Engineer: The target is a bacterial DUF503 domain-containing protein, with this sequence: MMIGLLEIDLFSEQFHSLKEKRRLLSSLKERLKHKFNIAVVESAYQDLWQQAQLSVVSLGPNRSILENTFKQIEDFIFLNYALQISKINIRYF

The starting design is a 68-residue minibinder: DEEREEILRFIERMLQAAKEVPNEEVRKALAYYGLAYLRGKGVNVEISEDMSAEELEEELRKLAEQFQ

Backbone model:
């Protein structure tokens, strides 16, 4: 069993308060957890309106399965939210 | 046997990953998720959402000793 850690930096010009950001991130995190077997947390930029970082933990039998899960997560964000993915970092253990 | 060795290697990977993650909430999520996986495989482990990253990692270390 392999461990994957995905770190996604997100940006949106459309956030005008921390309340708006928290509402959107809460929705995103819940939908990701519903759709994928993962753990997800906000890991940086909690006090900034227009930036967020999500960290995703996933377990899988091999790297290819983890890579596919992470790609689907990226596509899900792109297709369902008006957010820019500004940085992606992935580590495997 | 082979299953014991696989469980031990997984625990060691979890502990190694924890050393490379500075963020407390990510460490907690990592350890909690790993322990929940082991419980699903039938390993006797007690976990709760109230446990800190350090407490969850200590449970991983205890399990590693049991599986040596």
């Amino acid at each position: 069993m392999m461990i994957g850690l995905l770190e996604i930096d997100l940006f949106s010009e459309q956030f005008h308060s921390l309340k708006e950001k928290r509402r959107l991130l809460s929705s995103l995190k819940e939908r990701l957890k519903h759709k994928f077997n993962i753990a997800v947390v906000e890991s940086a930029y909690q006090d900034l309106w227009q930036q967020a970082q999500l960290s995703v933990v996933s377990l899988g039998p091999n790297r290819s399965i983890l890579e596919n899960t992470f790609k689907q997560i990226e596509d899900f964000i792109f297709l369902n939210y008006a957010l820019q993915i500004s940085k992606i970092n992935i580590r495997y253990f | 046997d082979e299953e014991r060795e696989e469980i031990l290697r997984f625990i060691e990977r979890m502990l190694q990953a924890a050393k490379e993650v500075p963020n407390e909430e990510v460490r907690k999520a990592l350890a909690y998720y790993g322990l929940a996986y082991l419980r699903g495989k039938g390993v006797n482990v007690e976990i709760s959402e109230d446990m800190s990253a350090e407490e969850l990692e200590e449970e991983l270390r205890k399990l590693a000793e049991q599986f040596q």

How does it sit?

Analyst: All structures and outcomes here are computed, not measured. The binder lays two helices across the target's strands. From helix 1, F10 contacts target M1, I3 and L59, M14 meets I3, and R13, A17 and E20 gather around F93. Binder E20 and loop residue N23 make backbone hydrogen bonds with target R91 and S43, respectively. From helix 2, V26 meets target S55, L30 meets V57, Y33 covers N37 through A39 and V57 through L59, and Y37 rests against M1 and L59.

Engineer: Is F10Y+V21N worth making in the binder?

Analyst: Probably not; binding is predicted to fall sharply. Y10 keeps target I3 and L59 but loses M1, while loop residue 21 stays on the fringe of L5 and R91. The hydrogen bonds from binder E20 to target R91 and binder Y33 to the target N37 side chain disappear. Added polarity may suit this greasy surface poorly, but neither mutation is isolated.

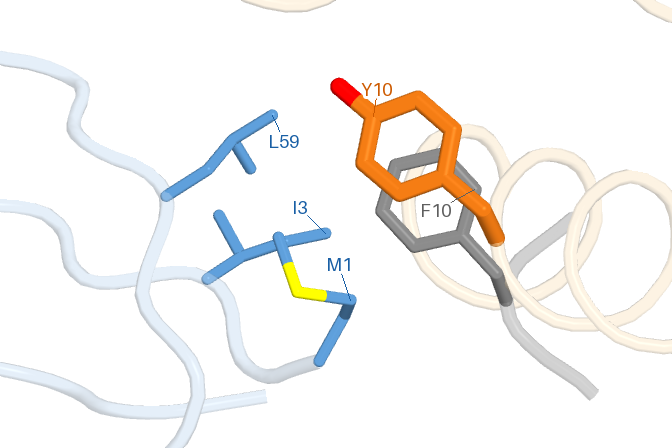
F10Y beside target M1, I3 and L59, with the old side chain gray, the new one orange and target residues blue. In every panel, a dashed line is a polar contact in that particular model; the text counts only contacts that most of the models share.

Engineer: Could K62R boost affinity?

Analyst: No, it likely stays level. This swaps one positive side chain for another on helix 3, and neither has a lasting hold on the target.

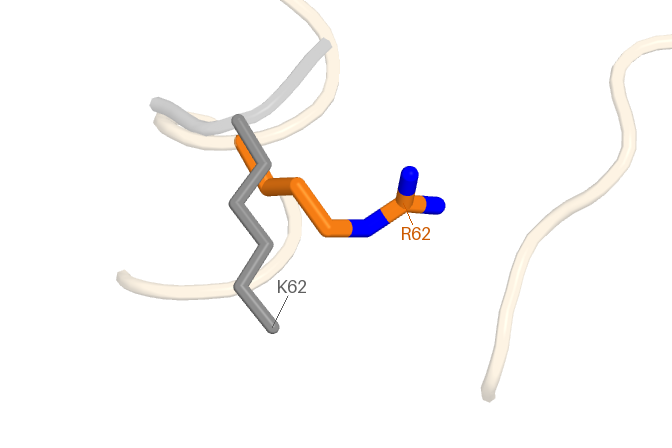
K62R, with no target residue near enough to draw.

Engineer: What happens to binding with R13M+E25V?

Analyst: It likely stays put. On helix 1, M13 trades target F93 for M1, M2 and I3. On helix 2, V25 and A29 settle against target V41. However, binder F10 and Y37 both lose target M1, so the gains and losses may cancel. The starting design remains the running best.

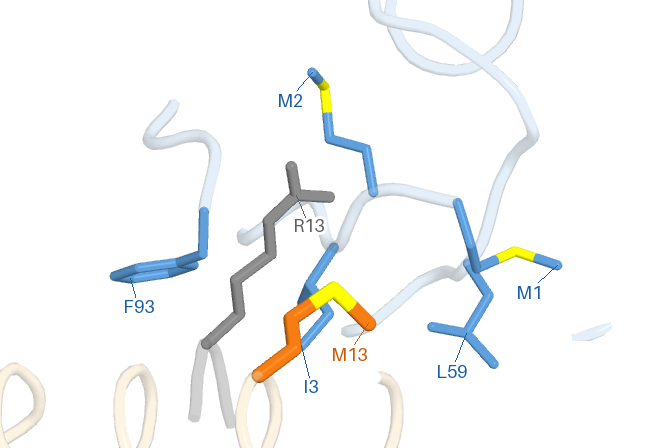
R13M with target M1, M2, I3, L59 and F93.

Engineer: Does L30E make it a weaker binder?

Analyst: Yes, far weaker in the prediction. L30 sits on helix 2 against target V57, and with glutamate there the binder cannot be placed reliably. The likely cost is burying a charge among hydrophobic side chains.

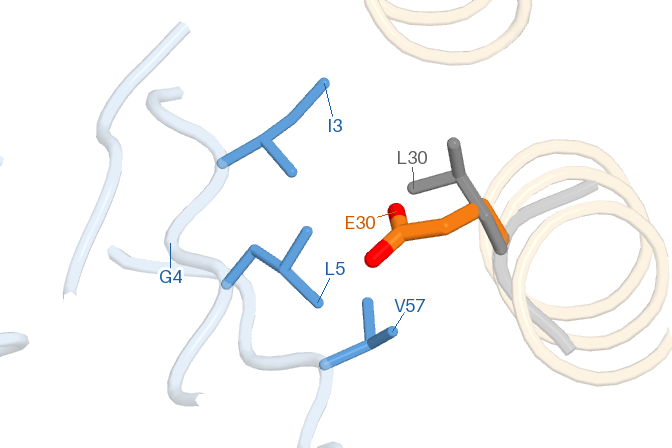
L30E, laid onto the earlier design's pose, with target I3, G4, L5 and V57.

Engineer: Would V21I+Y37A be worthwhile?

Analyst: Probably not; a drop in binding is predicted. I21 makes firmer contact with target L5, and binder L30 picks up I3. But A37 only grazes target L59, where tyrosine covers both it and M1. Losing that ring may outweigh the gains, though the two effects cannot be separated.

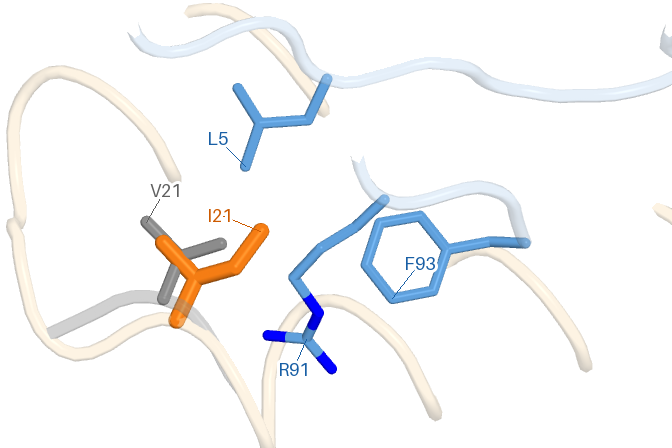
V21I near target L5, R91 and F93.

Engineer: Could E5R+V21T strengthen binding?

Analyst: Yes, it likely does, and this variant becomes the running best. Position 5 on helix 1 reverses its charge without engaging the target. In the loop, threonine resembles valine in size and skims target L5 and R91 just as lightly. The contacts don't explain the gain, and neither mutation can claim it alone.

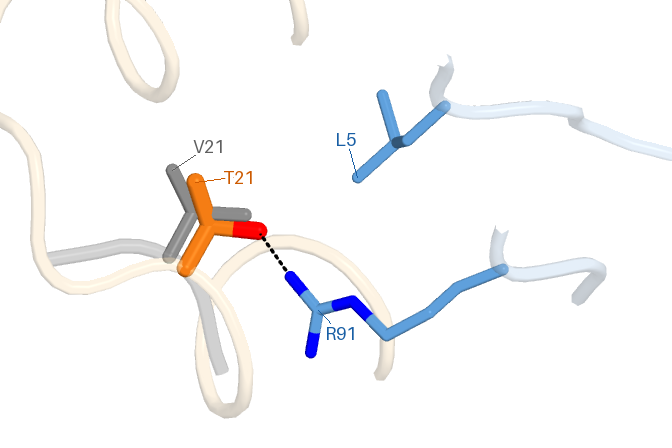
V21T near target L5 and R91.

Engineer: With those carried forward, what does Y33H do?

Analyst: Binding likely goes up, making this the running best. In the preceding design, this helix 2 tyrosine hydrogen-bonds to target N37 and the backbone of N37 and I38. Histidine gives up those bonds but lies against N37, I38, A39, V57 and L59. Perhaps the smaller ring fits more comfortably where the target's loop meets its strands.

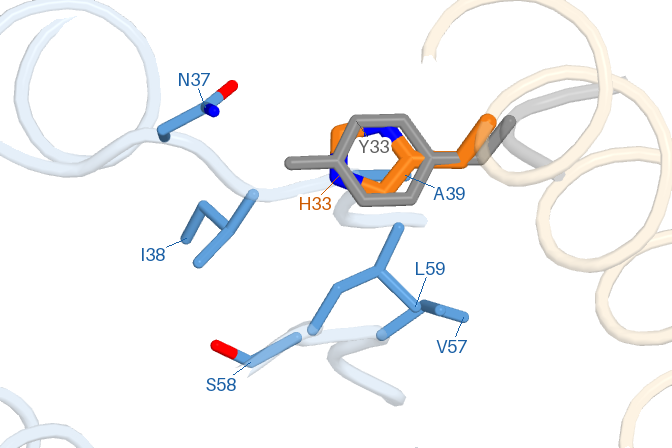
Y33H with target N37, I38, A39, V57, S58 and L59.

Engineer: Does R13N+A17F weaken that design?

Analyst: Yes, a large loss is predicted. N13 keeps target F93 but lacks the hydrogen bond that arginine now makes to the M1 backbone. F17, a turn along helix 1, reaches L5 as well as F93, while binder V26 loses target S55 and H33 loses A39. The bulky ring may shift the binder, though both mutations could contribute.

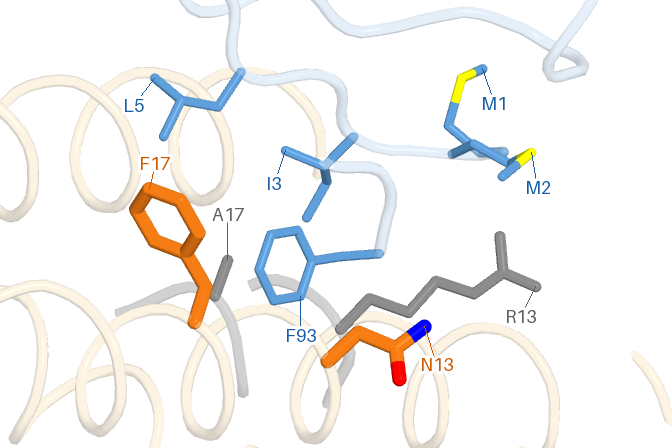
R13N+A17F with target M1, M2, I3, L5 and F93.

Engineer: Is L30I+D50S worth having?

Analyst: Probably not; binding is expected to fall. I30 keeps target V57 and adds L5, but binder F10 loses target I3. Position 50 is in a loop and stays clear of the target with either side chain, so suspicion falls on the isoleucine, without proof from this pair.

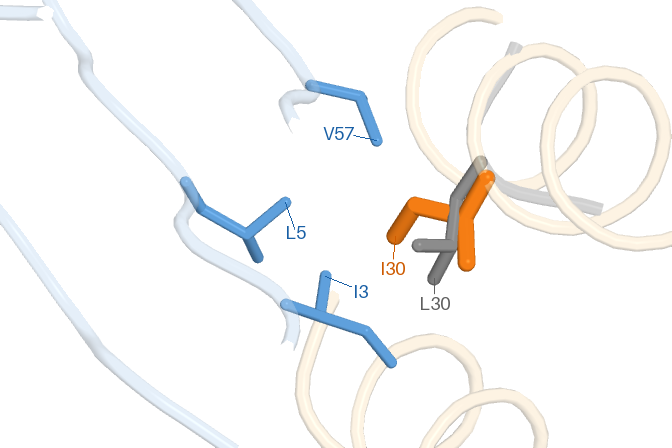
L30I with target I3, L5 and V57.

Engineer: Could E25P+G40R improve affinity?

Analyst: No, it likely holds level. Near the start of helix 2, where proline is often tolerated, P25 brushes target V41 as glutamate does, along with E42. Farther down the helix, R40 just reaches target N37, which glycine does not. Both contacts seem too marginal to matter.

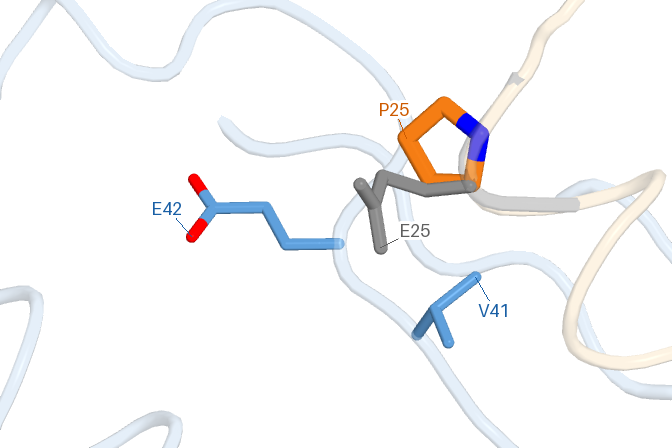
E25P near target V41 and E42.

Engineer: What happens with R9A+G40R?

Analyst: Binding likely stays where it is. Position 9 on helix 1 engages nothing on the target before or after, and R40 again only skims N37. The running best's salt bridge between binder E20 and target R91 disappears, at no apparent net cost.

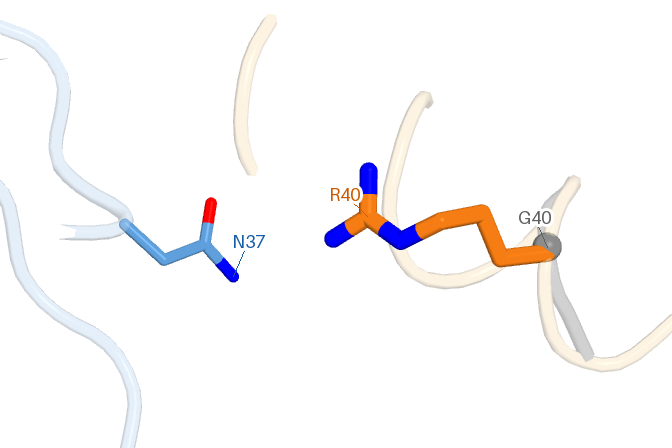
G40R near target N37.

Engineer: Does R13K+E58A make binding weaker?

Analyst: No, it is predicted to be unchanged. Lysine is long and positive like arginine, and preserves both the hydrogen bond to target M1's backbone and the contact with F93. Position 58 on helix 3 stays out of the interface.

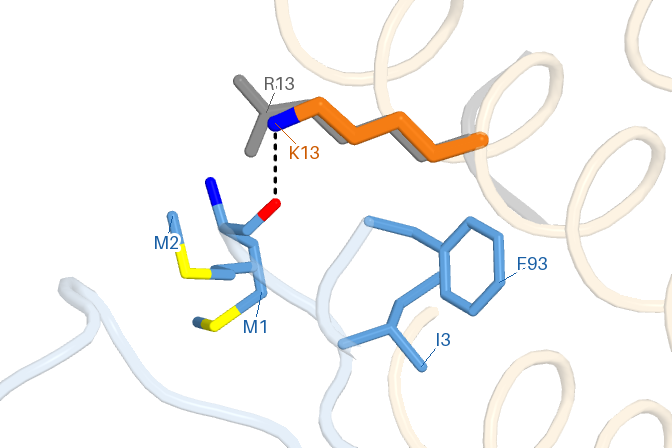
R13K with target M1, M2, I3 and F93.

Engineer: Is L30I worthwhile by itself?

Analyst: Probably not; weaker binding is predicted, so it needs no help from D50S to do harm. Isoleucine again adds target L5 to V57. It branches closer to the backbone than leucine, which may fit this spot or the helix less well despite the extra contact.

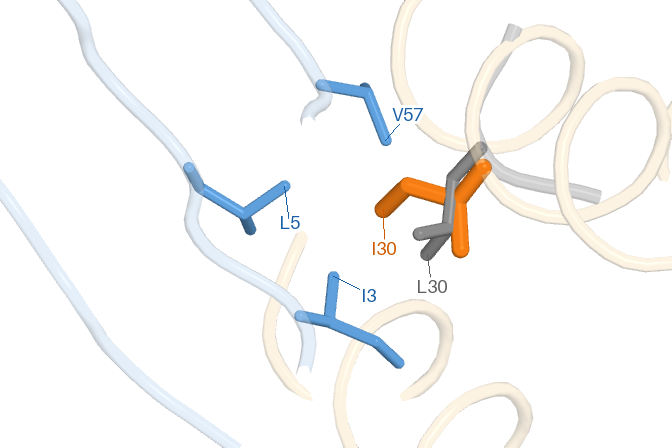
L30I alone, with target I3, L5 and V57.

Engineer: Could R9A alone boost binding?

Analyst: No, binding likely stays level. Neither side chain holds the target, and binder E20 again loses its salt bridge to target R91. That suggests the bridge contributes little.

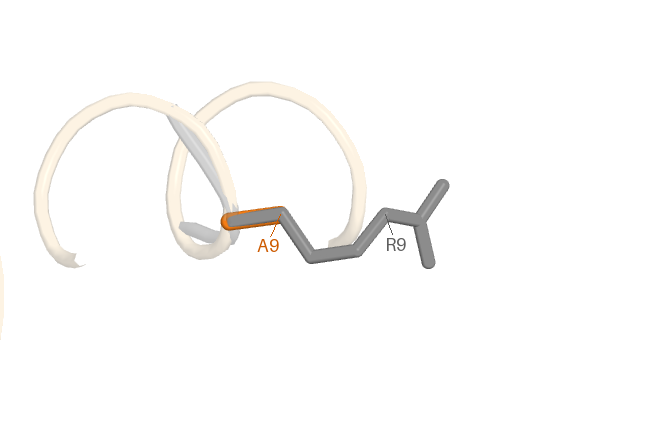
R9A, with no target residue within drawing range.

Engineer: What becomes of binding with A17M?

Analyst: It likely drops steeply. Alanine on helix 1 touches target F93, while methionine also reaches I3 and L5. Hydrophobic chemistry suits those neighbors, so size is the probable trouble: a long side chain may keep the helix from seating closely.

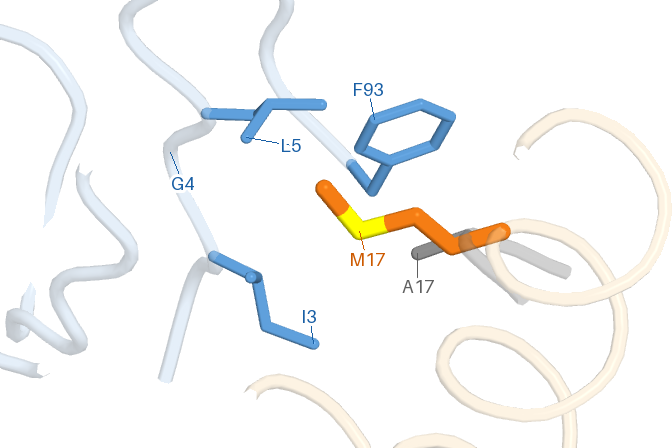
A17M with target I3, G4, L5 and F93.

Engineer: Does A17I+G34M give a weaker binder?

Analyst: Yes, a much weaker one by prediction. I17 adds target I3 to F93, while position 34 on helix 2 only grazes L59 either way. Binder E20 loses target F93 and its backbone hydrogen bond with R91, and helix 2's contacts rearrange, with V26 moving from target S55 to L5. That fits crowding at 17, although G34M may share the blame.

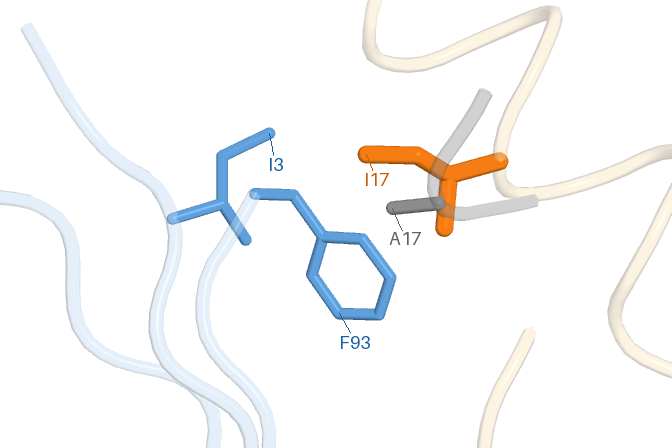
A17I with target I3 and F93.

Engineer: Is E20D+E25L worth it?

Analyst: Not for binding; no change is expected. The shorter D20 on helix 1 loses the salt bridge to target R91 but keeps the backbone hydrogen bond and the F93 contact. L25 merely brushes target V41, E42 and Q46. Once more, the bridge looks dispensable.

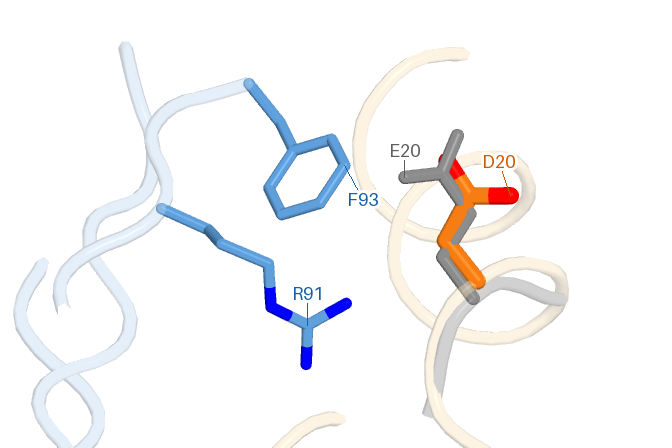
E20D with target R91 and F93.

Engineer: Could A17V raise affinity?

Analyst: No, it likely lowers it, though less severely than methionine. Valine still meets target F93, but binder E20 loses that residue and its backbone hydrogen bond with R91, and binder F10 loses target I3. New contacts from binder R13 and H33 apparently don't compensate. Even a modest increase over alanine seems to disturb helix 1's seating.

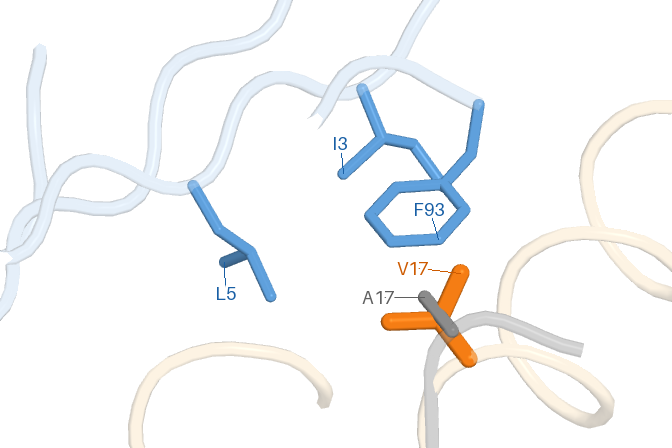
A17V with target I3, L5 and F93.

Engineer: What happens in the H33W variant?

Analyst: Binding likely goes down a long way. Tryptophan keeps target N37, I38, A39 and L59 but loses V57. With histidine ahead of tyrosine and tryptophan far behind histidine, this site appears to prefer a compact ring.

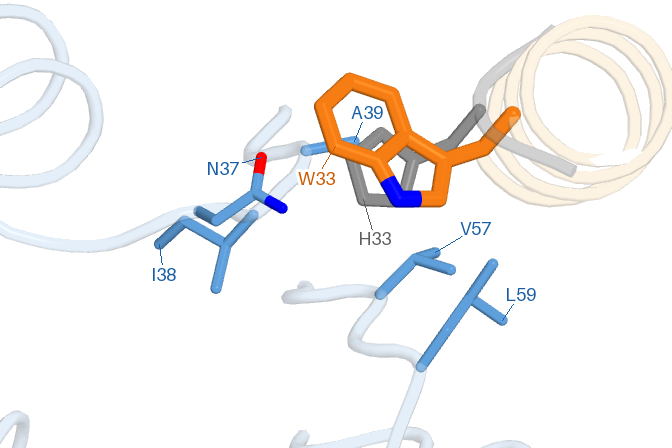
H33W with target N37, I38, A39, V57 and L59.

Engineer: Which design comes out best overall?

Analyst: The one carrying E5R+V21T+Y33H. It is predicted to bind far better than the start, with a confidently modelled interface. Its sequence is: DEERREILRFIERMLQAAKETPNEEVRKALAYHGLAYLRGKGVNVEISEDMSAEELEEELRKLAEQFQ

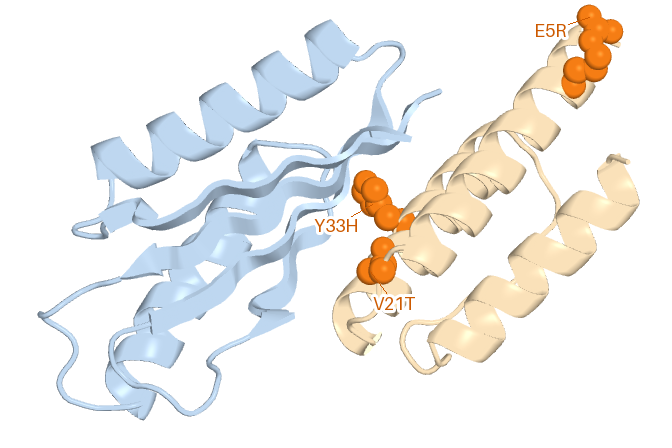
The final complex, with the target pale blue, the binder pale orange and side chains that differ from the start as orange spheres.

Engineer: So what does this target want from a binder?

Analyst: The predictions favor closely fitted coverage of the hydrophobic strand surface formed by target I3, V57, L59 and F93. On the binder, that means tiny alanine at 17 against F93, leucine at 30 against V57, and compact histidine at 33 between the N37 loop and the strands. F10, M14, V26 and Y37 complete the patch. They are reasonable to keep, though none is mutated alone, and M14 and V26 not at all.

At the edges, the favored design has backbone hydrogen bonds from binder R13, E20 and N23 to target M1, R91 and S43. Long side chains at 13 and either acid at 20 appear acceptable, and the salt bridge seems optional. R5 and T21 are favored as a pair, for unclear reasons, while 9, 25, 40, 58 and 62 tolerate the changes tried.

The predictions argue against enlarging 17, placing glutamate or isoleucine at 30, and putting tryptophan at 33. A side chain that reaches more of this target can still lower predicted binding, so fit appears to matter more than added contact.